# Fitting a minibinder to a Holliday junction resolvase

A methionine sits on one helix of this Holliday junction resolvase, offering a flexible, oily side chain to a 91-residue minibinder. Nearby lie an isoleucine, several charged residues and the edge of a strand.

Target sequence: MTIFKFDIEPVAQGRPRATRVGDSIRMYDPKKTANFKTDLRMMAQIAARGKHYKLLDGGLDVSINVFRPIPKSWSRKKRIEAANGLILPTTKPDISNYIKSIEDALNGVLWHDDNATVDIHGKKRYAETGYLTVEIKKIEVSNNEQIGIYRSNQK

Starting binder: EELVARLRATGRKLKLSKENFESFFDVEPENPEDPNRYRVPMSKDAAEEMKELLQAAFDPRFIKISIESVSDDEGILIVSFSDDDEEEEEE

Folding the sequences together gives this model.
């Protein structure tokens, strides 16, 4: 199990935009989303090399936790409550859009391909500064007693 | 490489916090009395590659990188953070 912490404000997947390139239509990310993915991907490349992280084979259980910066305009009491988890971020962006942008940025960097992720967990919380964590572990399966694992079919 | 080229094309630089650097390399400052300086042993080839990545990604005003030779094959990546945290009073 490996945990990565990235001190970068999380940016959720924005709606793709369309532009014409020659006679075809190309979809692209909004600038804020694209910049976030580039930055996170670079940080992850550095971190993976710094930790000597080796990509895992097999099925992965991935946890993505995003920490949204607490608005500075909130009262001191409200900011303290948010920092202590008593106020939860129930406004957009959705946790699913954070997962999407982060998975896209980290694809091929922290795992071979997003399709290897068979368990995905996400949390959206407040913190004093924006950051995110990614926890990666391989799901161990028994070769002889697959009956207890109801997520896969018997062969 | 491709990611370095993409970052350079935008003209943007990342800012790596000391805490994030420590987490990435699983290191602490070598000398508690110089808390902004890190020494990371690695092969010379790895140190050169990491230096290029860090220099491409981050503004040289906030992070300085050099390599000490230990032997023909071994080096030490030396990373020093400028006190941008101290700019709050003097800039």
């Amino acid at each position: 199990m490996t945990i990565f912490k990235f001190d970068i404000e999380p940016v959720a997947q924005g709606r793709p935009r369309a532009t014409r390139v020659g006679d075809s239509i190309r979809m692209y990310d909004p600038k804020k989303t694209a910049n976030f993915k580039t930055d996170l991907r670079m940080m992850a490349q550095i971190a993976a090399r710094g930790k000597h992280y080796k990509l895992l084979d097999g099925g992965l259980d991935v946890s993505i936790n995003v920490f949204r910066p607490i608005p500075k305009s909130w009262s001191r009491k409200k900011r303290i409550e948010a920092a202590n988890g008593l106020i939860l971020p129930t406004t957009k962006p959705d946790i699913s859009n954070y997962i999407k942008s982060i998975e896209d940025a980290l694809n091929g960097v922290l795992w071979h391909d997003d399709n290897a992720t068979v368990d995905i967990h996400g949390k959206k919380r407040y913190a004093e500064t924006g950051y995110l964590t990614v926890e990666i572990k391989k799901i161990e399966v028994s070769n002889n007693e697959q009956i207890g694992i109801y997520r896969s079919n018997q062969k | 490489e491709e990611l370095v080229a993409r970052l350079r094309a935008t003209g943007r630089k990342l800012k790596l916090s000391k805490e994030n650097f420590e987490s990435f390399f699983d290191v602490e400052p070598e000398n508690p009395e110089d808390p902004n300086r890190y020494r990371v042993p690695m092969s010379k080839d790895a140190a050169e590659e990491m230096k290029e990545l860090l220099q491409a990604a981050f503004d040289p005003r906030f992070i300085k990188i050099s390599i000490e030779s230990v032997s023909d094959d071994e080096g030490i990546l030396i990373v020093s953070f400028s006190d941008d945290d101290e700019e709050e009073e003097e800039e």

All structures and binding effects here come from computation, not measurement. Each design is made from the best so far, the working design, and compared with it.

## The helical face of the target

Would F25L+L54Q be expected to mature affinity?

Result: No, predicted affinity erodes sharply, and the starting binder stays. Its Phe25 lies against target Ile46 and Gly50, and its Leu54 also meets Ile46. The mutant cannot be placed reliably. A smaller side chain and a polar one plausibly cover this hydrophobic patch poorly, though their effects cannot be separated.

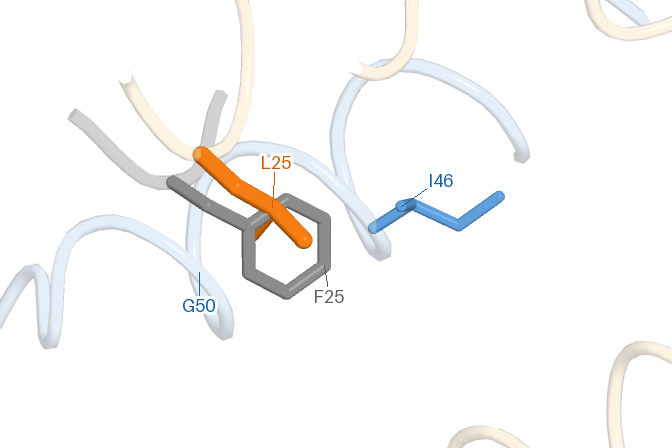
F25L near target Ile46 and Gly50, with the old side chain gray, the new one orange and target residues blue. In every panel, a dashed line is a polar contact in that particular model; the text follows the consensus of the predictions, so the two can differ.

Is L7F a gain-of-affinity substitution?

Result: Yes, predicted affinity improves, and Phe7 enters the working design. Leu7, on the binder's first helix, touches target Thr38 and Met42. Phenylalanine keeps both and reaches Asp39, while binder Arg12 gains a hydrogen bond to the backbone of target Asn35. The broader ring probably covers this helical surface more fully.

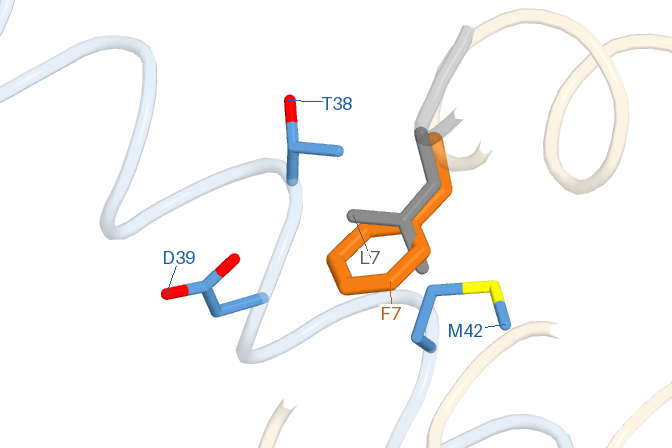
L7F beside target Thr38, Asp39 and Met42.

Does F7R+F25Y leave binding unchanged?

Result: No, modelled binding falls steeply, and both mutations are discarded. No credible complex emerges, so any explanation rests on the old contacts. Arginine brings charge to a position facing target Met42, and tyrosine adds a hydroxyl near Ile46 and Gly50. Either could be costly to bury.

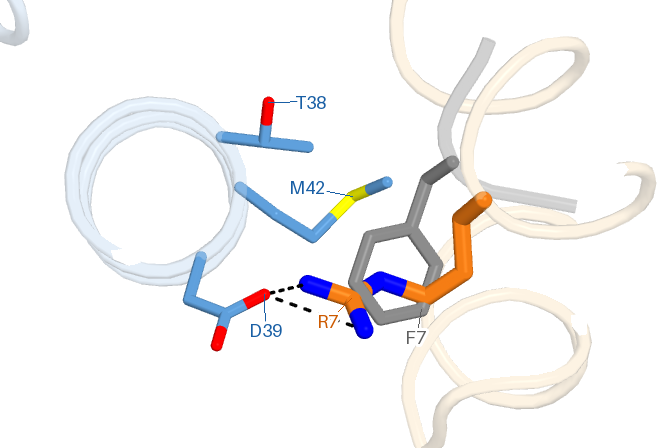
F7R with target Thr38, Asp39 and Met42.

## The strand edge and the polar contacts

What happens to binding when the binder carries N20W?

Result: Binding is predicted to deteriorate, so Asn20 stays. From the binder's second helix, it hydrogen-bonds to the backbone of target Lys5 and Asp7. Tryptophan instead bonds to Asp7 and leans on Met43, while binder Leu3 loses target Arg41 and Met42. The bulky ring may unsettle the fit along this polar edge.

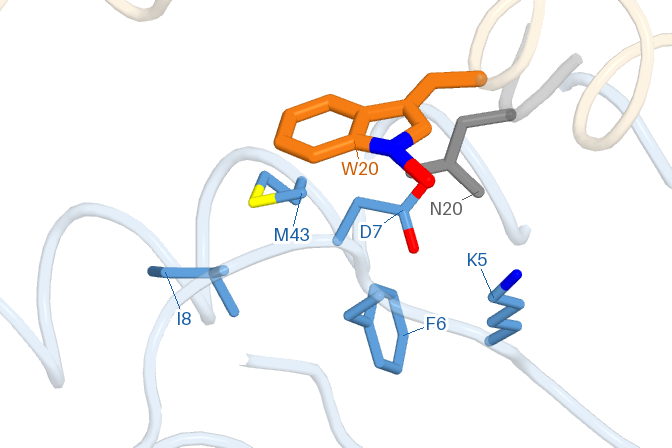
N20W among target Lys5, Phe6, Asp7, Ile8 and Met43.

Would S17D count as an affinity-maturing change?

Result: No, computed affinity declines, and the mutation is dropped. Ser17, in a binder loop, hydrogen-bonds to target Asp7. Aspartate replaces that bond with a neighbouring negative charge, and binder Asn20 loses its bond to the Asp7 backbone. Repulsion is the likely cause.

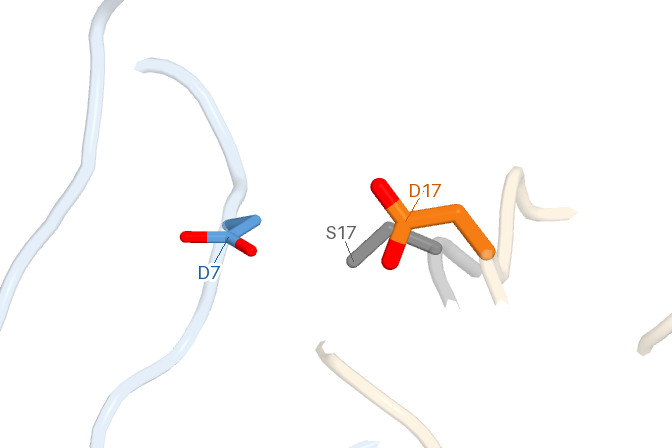
S17D next to target Asp7.

Is R12A+D26Y a gain-of-affinity pair?

Result: No, it greatly reduces predicted affinity and is set aside. Binder Arg12 hydrogen-bonds to target Asn35 and forms a salt bridge with Asp39, while binder Asp26 pairs with target Lys51. Neither replacement can form a salt bridge, which may explain why the mutant finds no dependable position on the target.

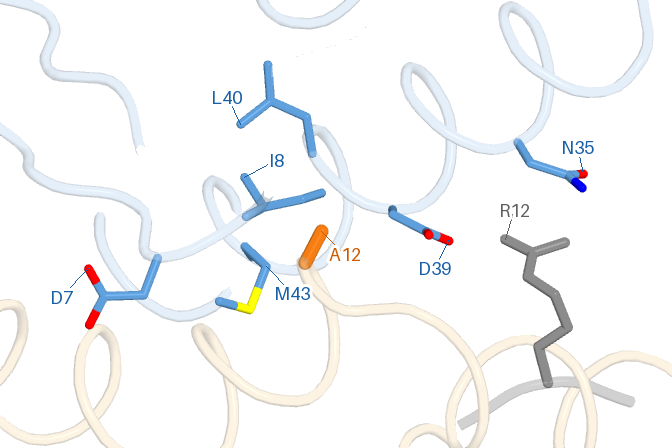
R12A, with the variant laid onto the earlier design's pose, near target Asn35, Asp39, Leu40 and Met43.

## Target Met42 and the rim of the site

Does V4A+A46E leave binding as it is?

Result: No, predicted binding goes up, and both mutations join the working design. Neither binder position has a steady contact beforehand. Now Ala4 grazes target Met42, and Glu46, on the third helix, brushes target His52. Binder Leu53 gains Met42, while Leu3 loses target Arg41. These small changes do not clearly explain the gain.

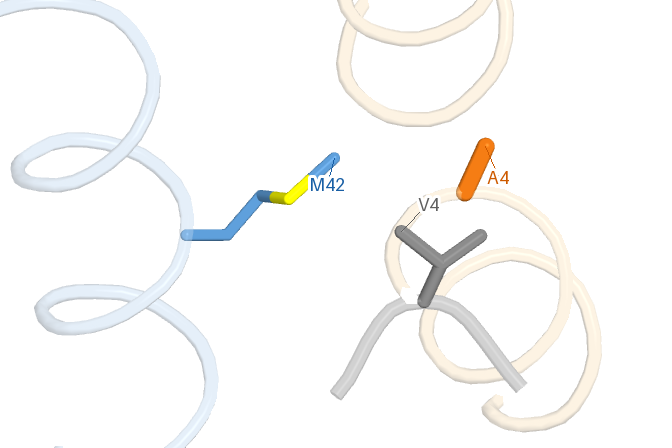
V4A near target Met42.

What happens to binding with S17T+E46A?

Result: Modelled binding stays about level, so the working design is kept. Binder Thr17 preserves serine's hydrogen bond to target Asp7 and adds some packing against it. Binder Ala46 gives up the faint touch on target His52. Unless the effects cancel, either small hydroxyl side chain suits position 17, and Glu46 contributes little.

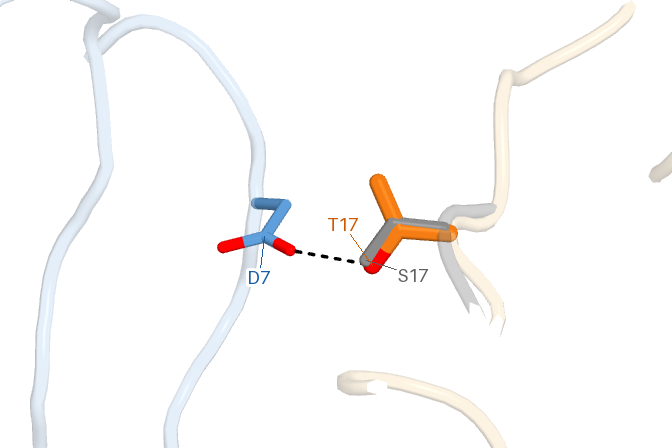
S17T beside target Asp7.

Would R12A+A57I be expected to mature affinity?

Result: No, predicted affinity erodes badly, and neither mutation is kept. Binder Ala12 has none of arginine's contacts with target Asn35 and Asp39. Ile57 extends alanine's contact with target Met42 to Ile46, yet binder Leu3 and Leu53 both lose Met42. The missing polar anchor, crowding by isoleucine, or both could be responsible.

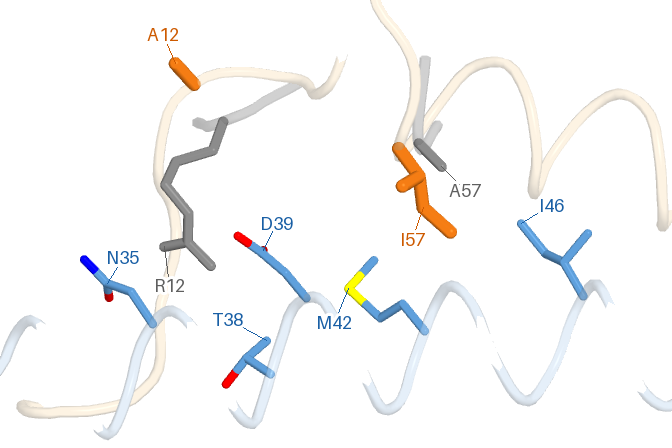
A57I and R12A with target Asn35, Thr38, Asp39, Met42 and Ile46.

Is L3R+F25H a gain-of-affinity pair?

Result: No, computed affinity drops far below that of the working design, which stands. Binder Leu3 rests on target Met42 and Gln45, whereas arginine holds no steady contact. Binder His25 keeps target Gly50 but loses Ile46. Both mutations put polar groups where hydrocarbon meets the target helix, probably weakening the packing.

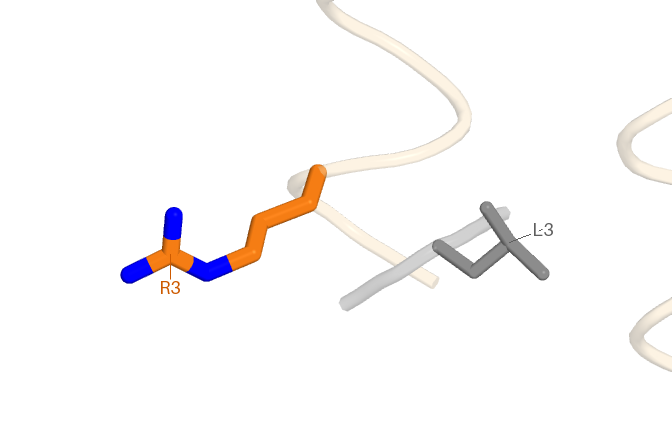
L3R, with the old binder laid onto the new pose and no target residue close enough to be drawn.

## The binder's second helix and its surroundings

Does N20R+F24W leave binding unchanged?

Result: No, predicted binding rises, and this becomes the working design. Binder Arg20 trades asparagine's backbone hydrogen bonds for a salt bridge with target Asp7, and lies along Lys5 despite their like charges. Trp24 keeps phenylalanine's contacts with target Phe6, Met43, Ile46, Ala47 and Lys51, and adds a hydrogen bond to the Lys5 backbone, as an indole NH can. Either mutation may supply the gain. Binder Ser17 loses its bond to Asp7, so that bond appears dispensable here.

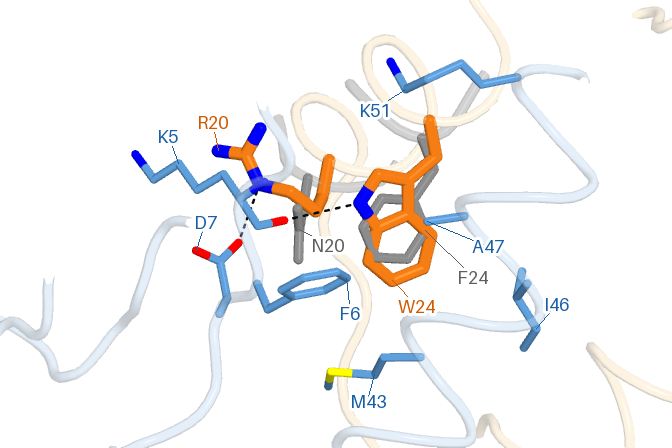
F24W and N20R with target Lys5, Phe6, Asp7, Met43, Ile46, Ala47 and Lys51.

What happens to binding when the binder carries S23N+F25Q?

Result: Binding is predicted to deteriorate severely, and the pair is rejected. Binder Asn23 keeps serine's backbone bond to target Lys51 and adds contacts with Phe4, Ala47 and the Lys5 backbone. But Gln25 loses the ring's hold on target Ile46 and Gly50, and binder Arg20 loses its salt bridge. The new contacts apparently cannot repay those losses.

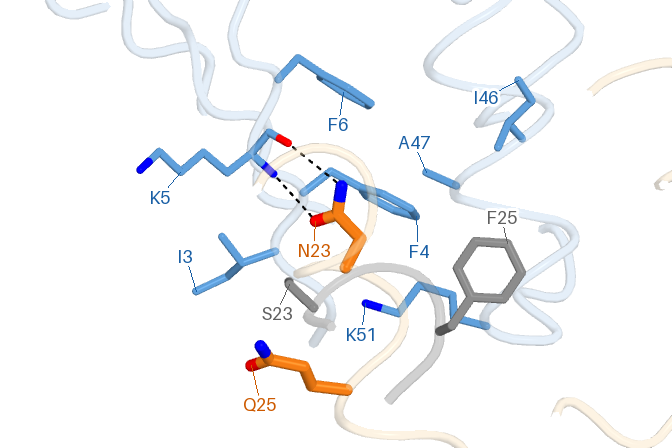
S23N and F25Q near target Phe4, Lys5, Phe6, Ile46, Ala47 and Lys51.

Would A4V+W24F count as an affinity-maturing change?

Result: No, predicted affinity stays roughly flat, so Ala4 and Trp24 remain. Binder Val4 grazes target Met42 just as alanine does. Phe24 loses the Lys5 backbone bond and the Ile46 contact but still sits against target Phe6, Met43 and Ala47. Either ring seems to serve, hinting that Arg20 matters more to the earlier gain, although the change at position 4 clouds the comparison.

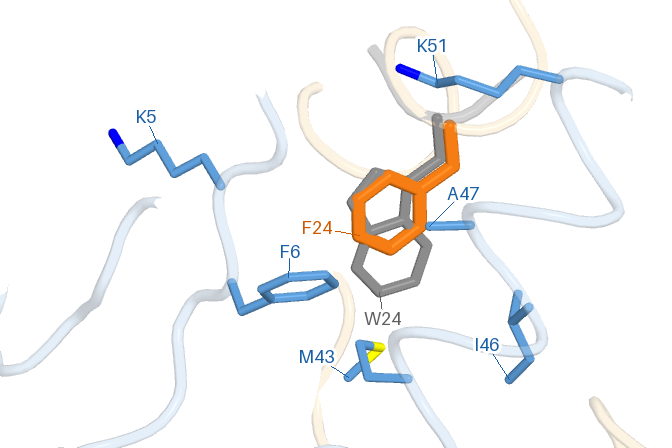
W24F with target Lys5, Phe6, Met43, Ile46, Ala47 and Lys51.

Is A4P+R12T a gain-of-affinity pair?

Result: No, it reduces modelled affinity and is not carried forward. Binder Thr12 loses arginine's links to target Asn35 and Asp39, and Pro4 no longer touches Met42. The binder shifts, with Leu3 leaving target Met42 and Gln45. Threonine is probably too short to replace arginine, and proline may distort the first helix.

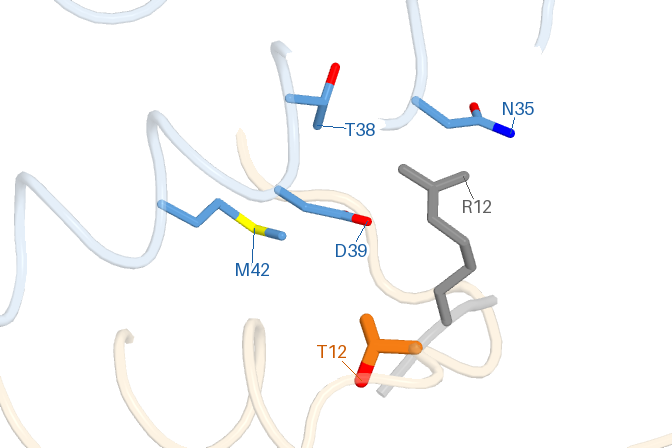
R12T near target Asn35, Thr38, Asp39 and Met42.

Does S23K+E49I leave binding unchanged?

Result: Yes, predicted binding is about the same, and the working design stays. Binder position 23 bonds to target Lys51 through its backbone, which lysine supplies as well as serine. Binder Ile49 rests on target Arg49, which glutamate only skims. Binder Glu46 gains a salt bridge to that arginine while Leu53 loses contact with it, perhaps an even exchange.

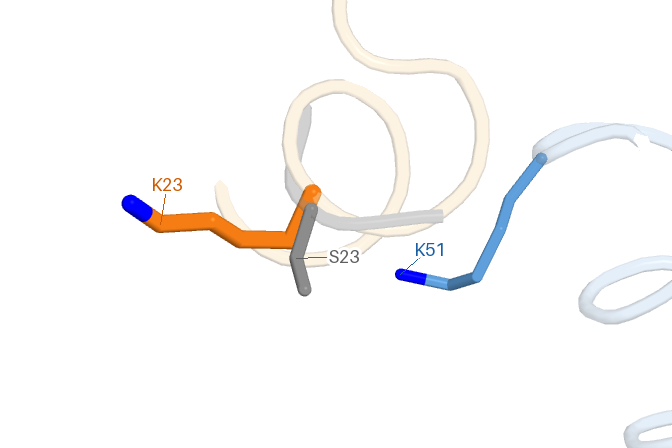
S23K beside target Lys51.

What happens to binding with F7L+W24F?

Result: Computed binding deteriorates sharply, and both mutations are dropped. Binder Leu7 keeps target Met42 but loses Thr38 and Asp39. Phe24 loses target Met43, Ile46 and the Lys5 backbone bond. Since W24F is tolerated alongside A4V, and L7F helps on its own, losing the ring at position 7 is the likelier cause.

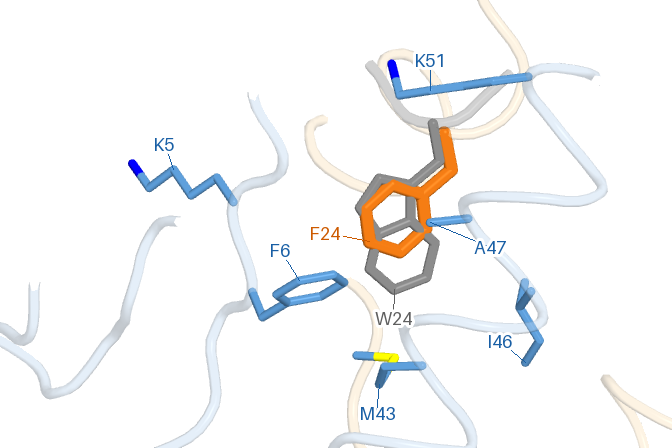
W24F among target Lys5, Phe6, Met43, Ile46, Ala47 and Lys51.

## What this target wants

The best design overall carries V4A+L7F+N20R+F24W+A46E. It is predicted to bind far better than the starting binder, with a confidently modelled interface.

Final binder: EELAARFRATGRKLKLSKERFESWFDVEPENPEDPNRYRVPMSKDEAEEMKELLQAAFDPRFIKISIESVSDDEGILIVSFSDDDEEEEEE

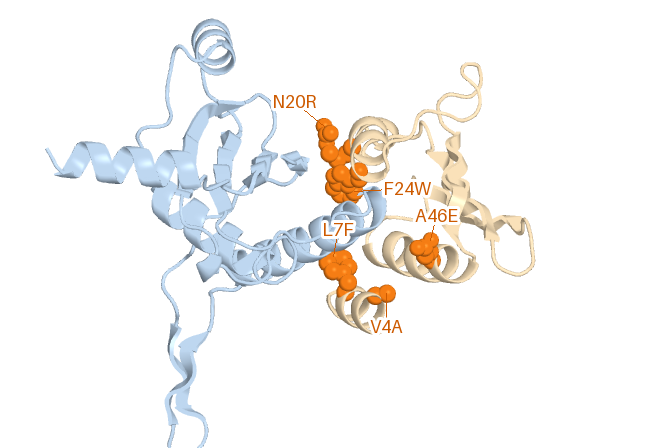
The final complex, with the target pale blue, the binder pale orange and side chains that differ from the start as orange spheres.

The predictions favor hydrophobic cover over target Met42, Met43 and Ile46. Binder Phe7 has the clearest support, with Leu3, Leu14, Leu53, Leu54, Ala57 and Phe58 completing that surface. Position 24 accepts tryptophan or phenylalanine. Position 25 appears to want phenylalanine, though every replacement comes with a second mutation.

Around this core, they favor binder arginines facing target aspartates: Arg12 at Asp39 and Arg20 at Asp7, although neither is tested alone. Binder positions 23, 46 and 49 look more forgiving.

They argue against negative charge at binder position 17, tryptophan at 20, a short side chain at 12, and polar replacements in the hydrophobic core.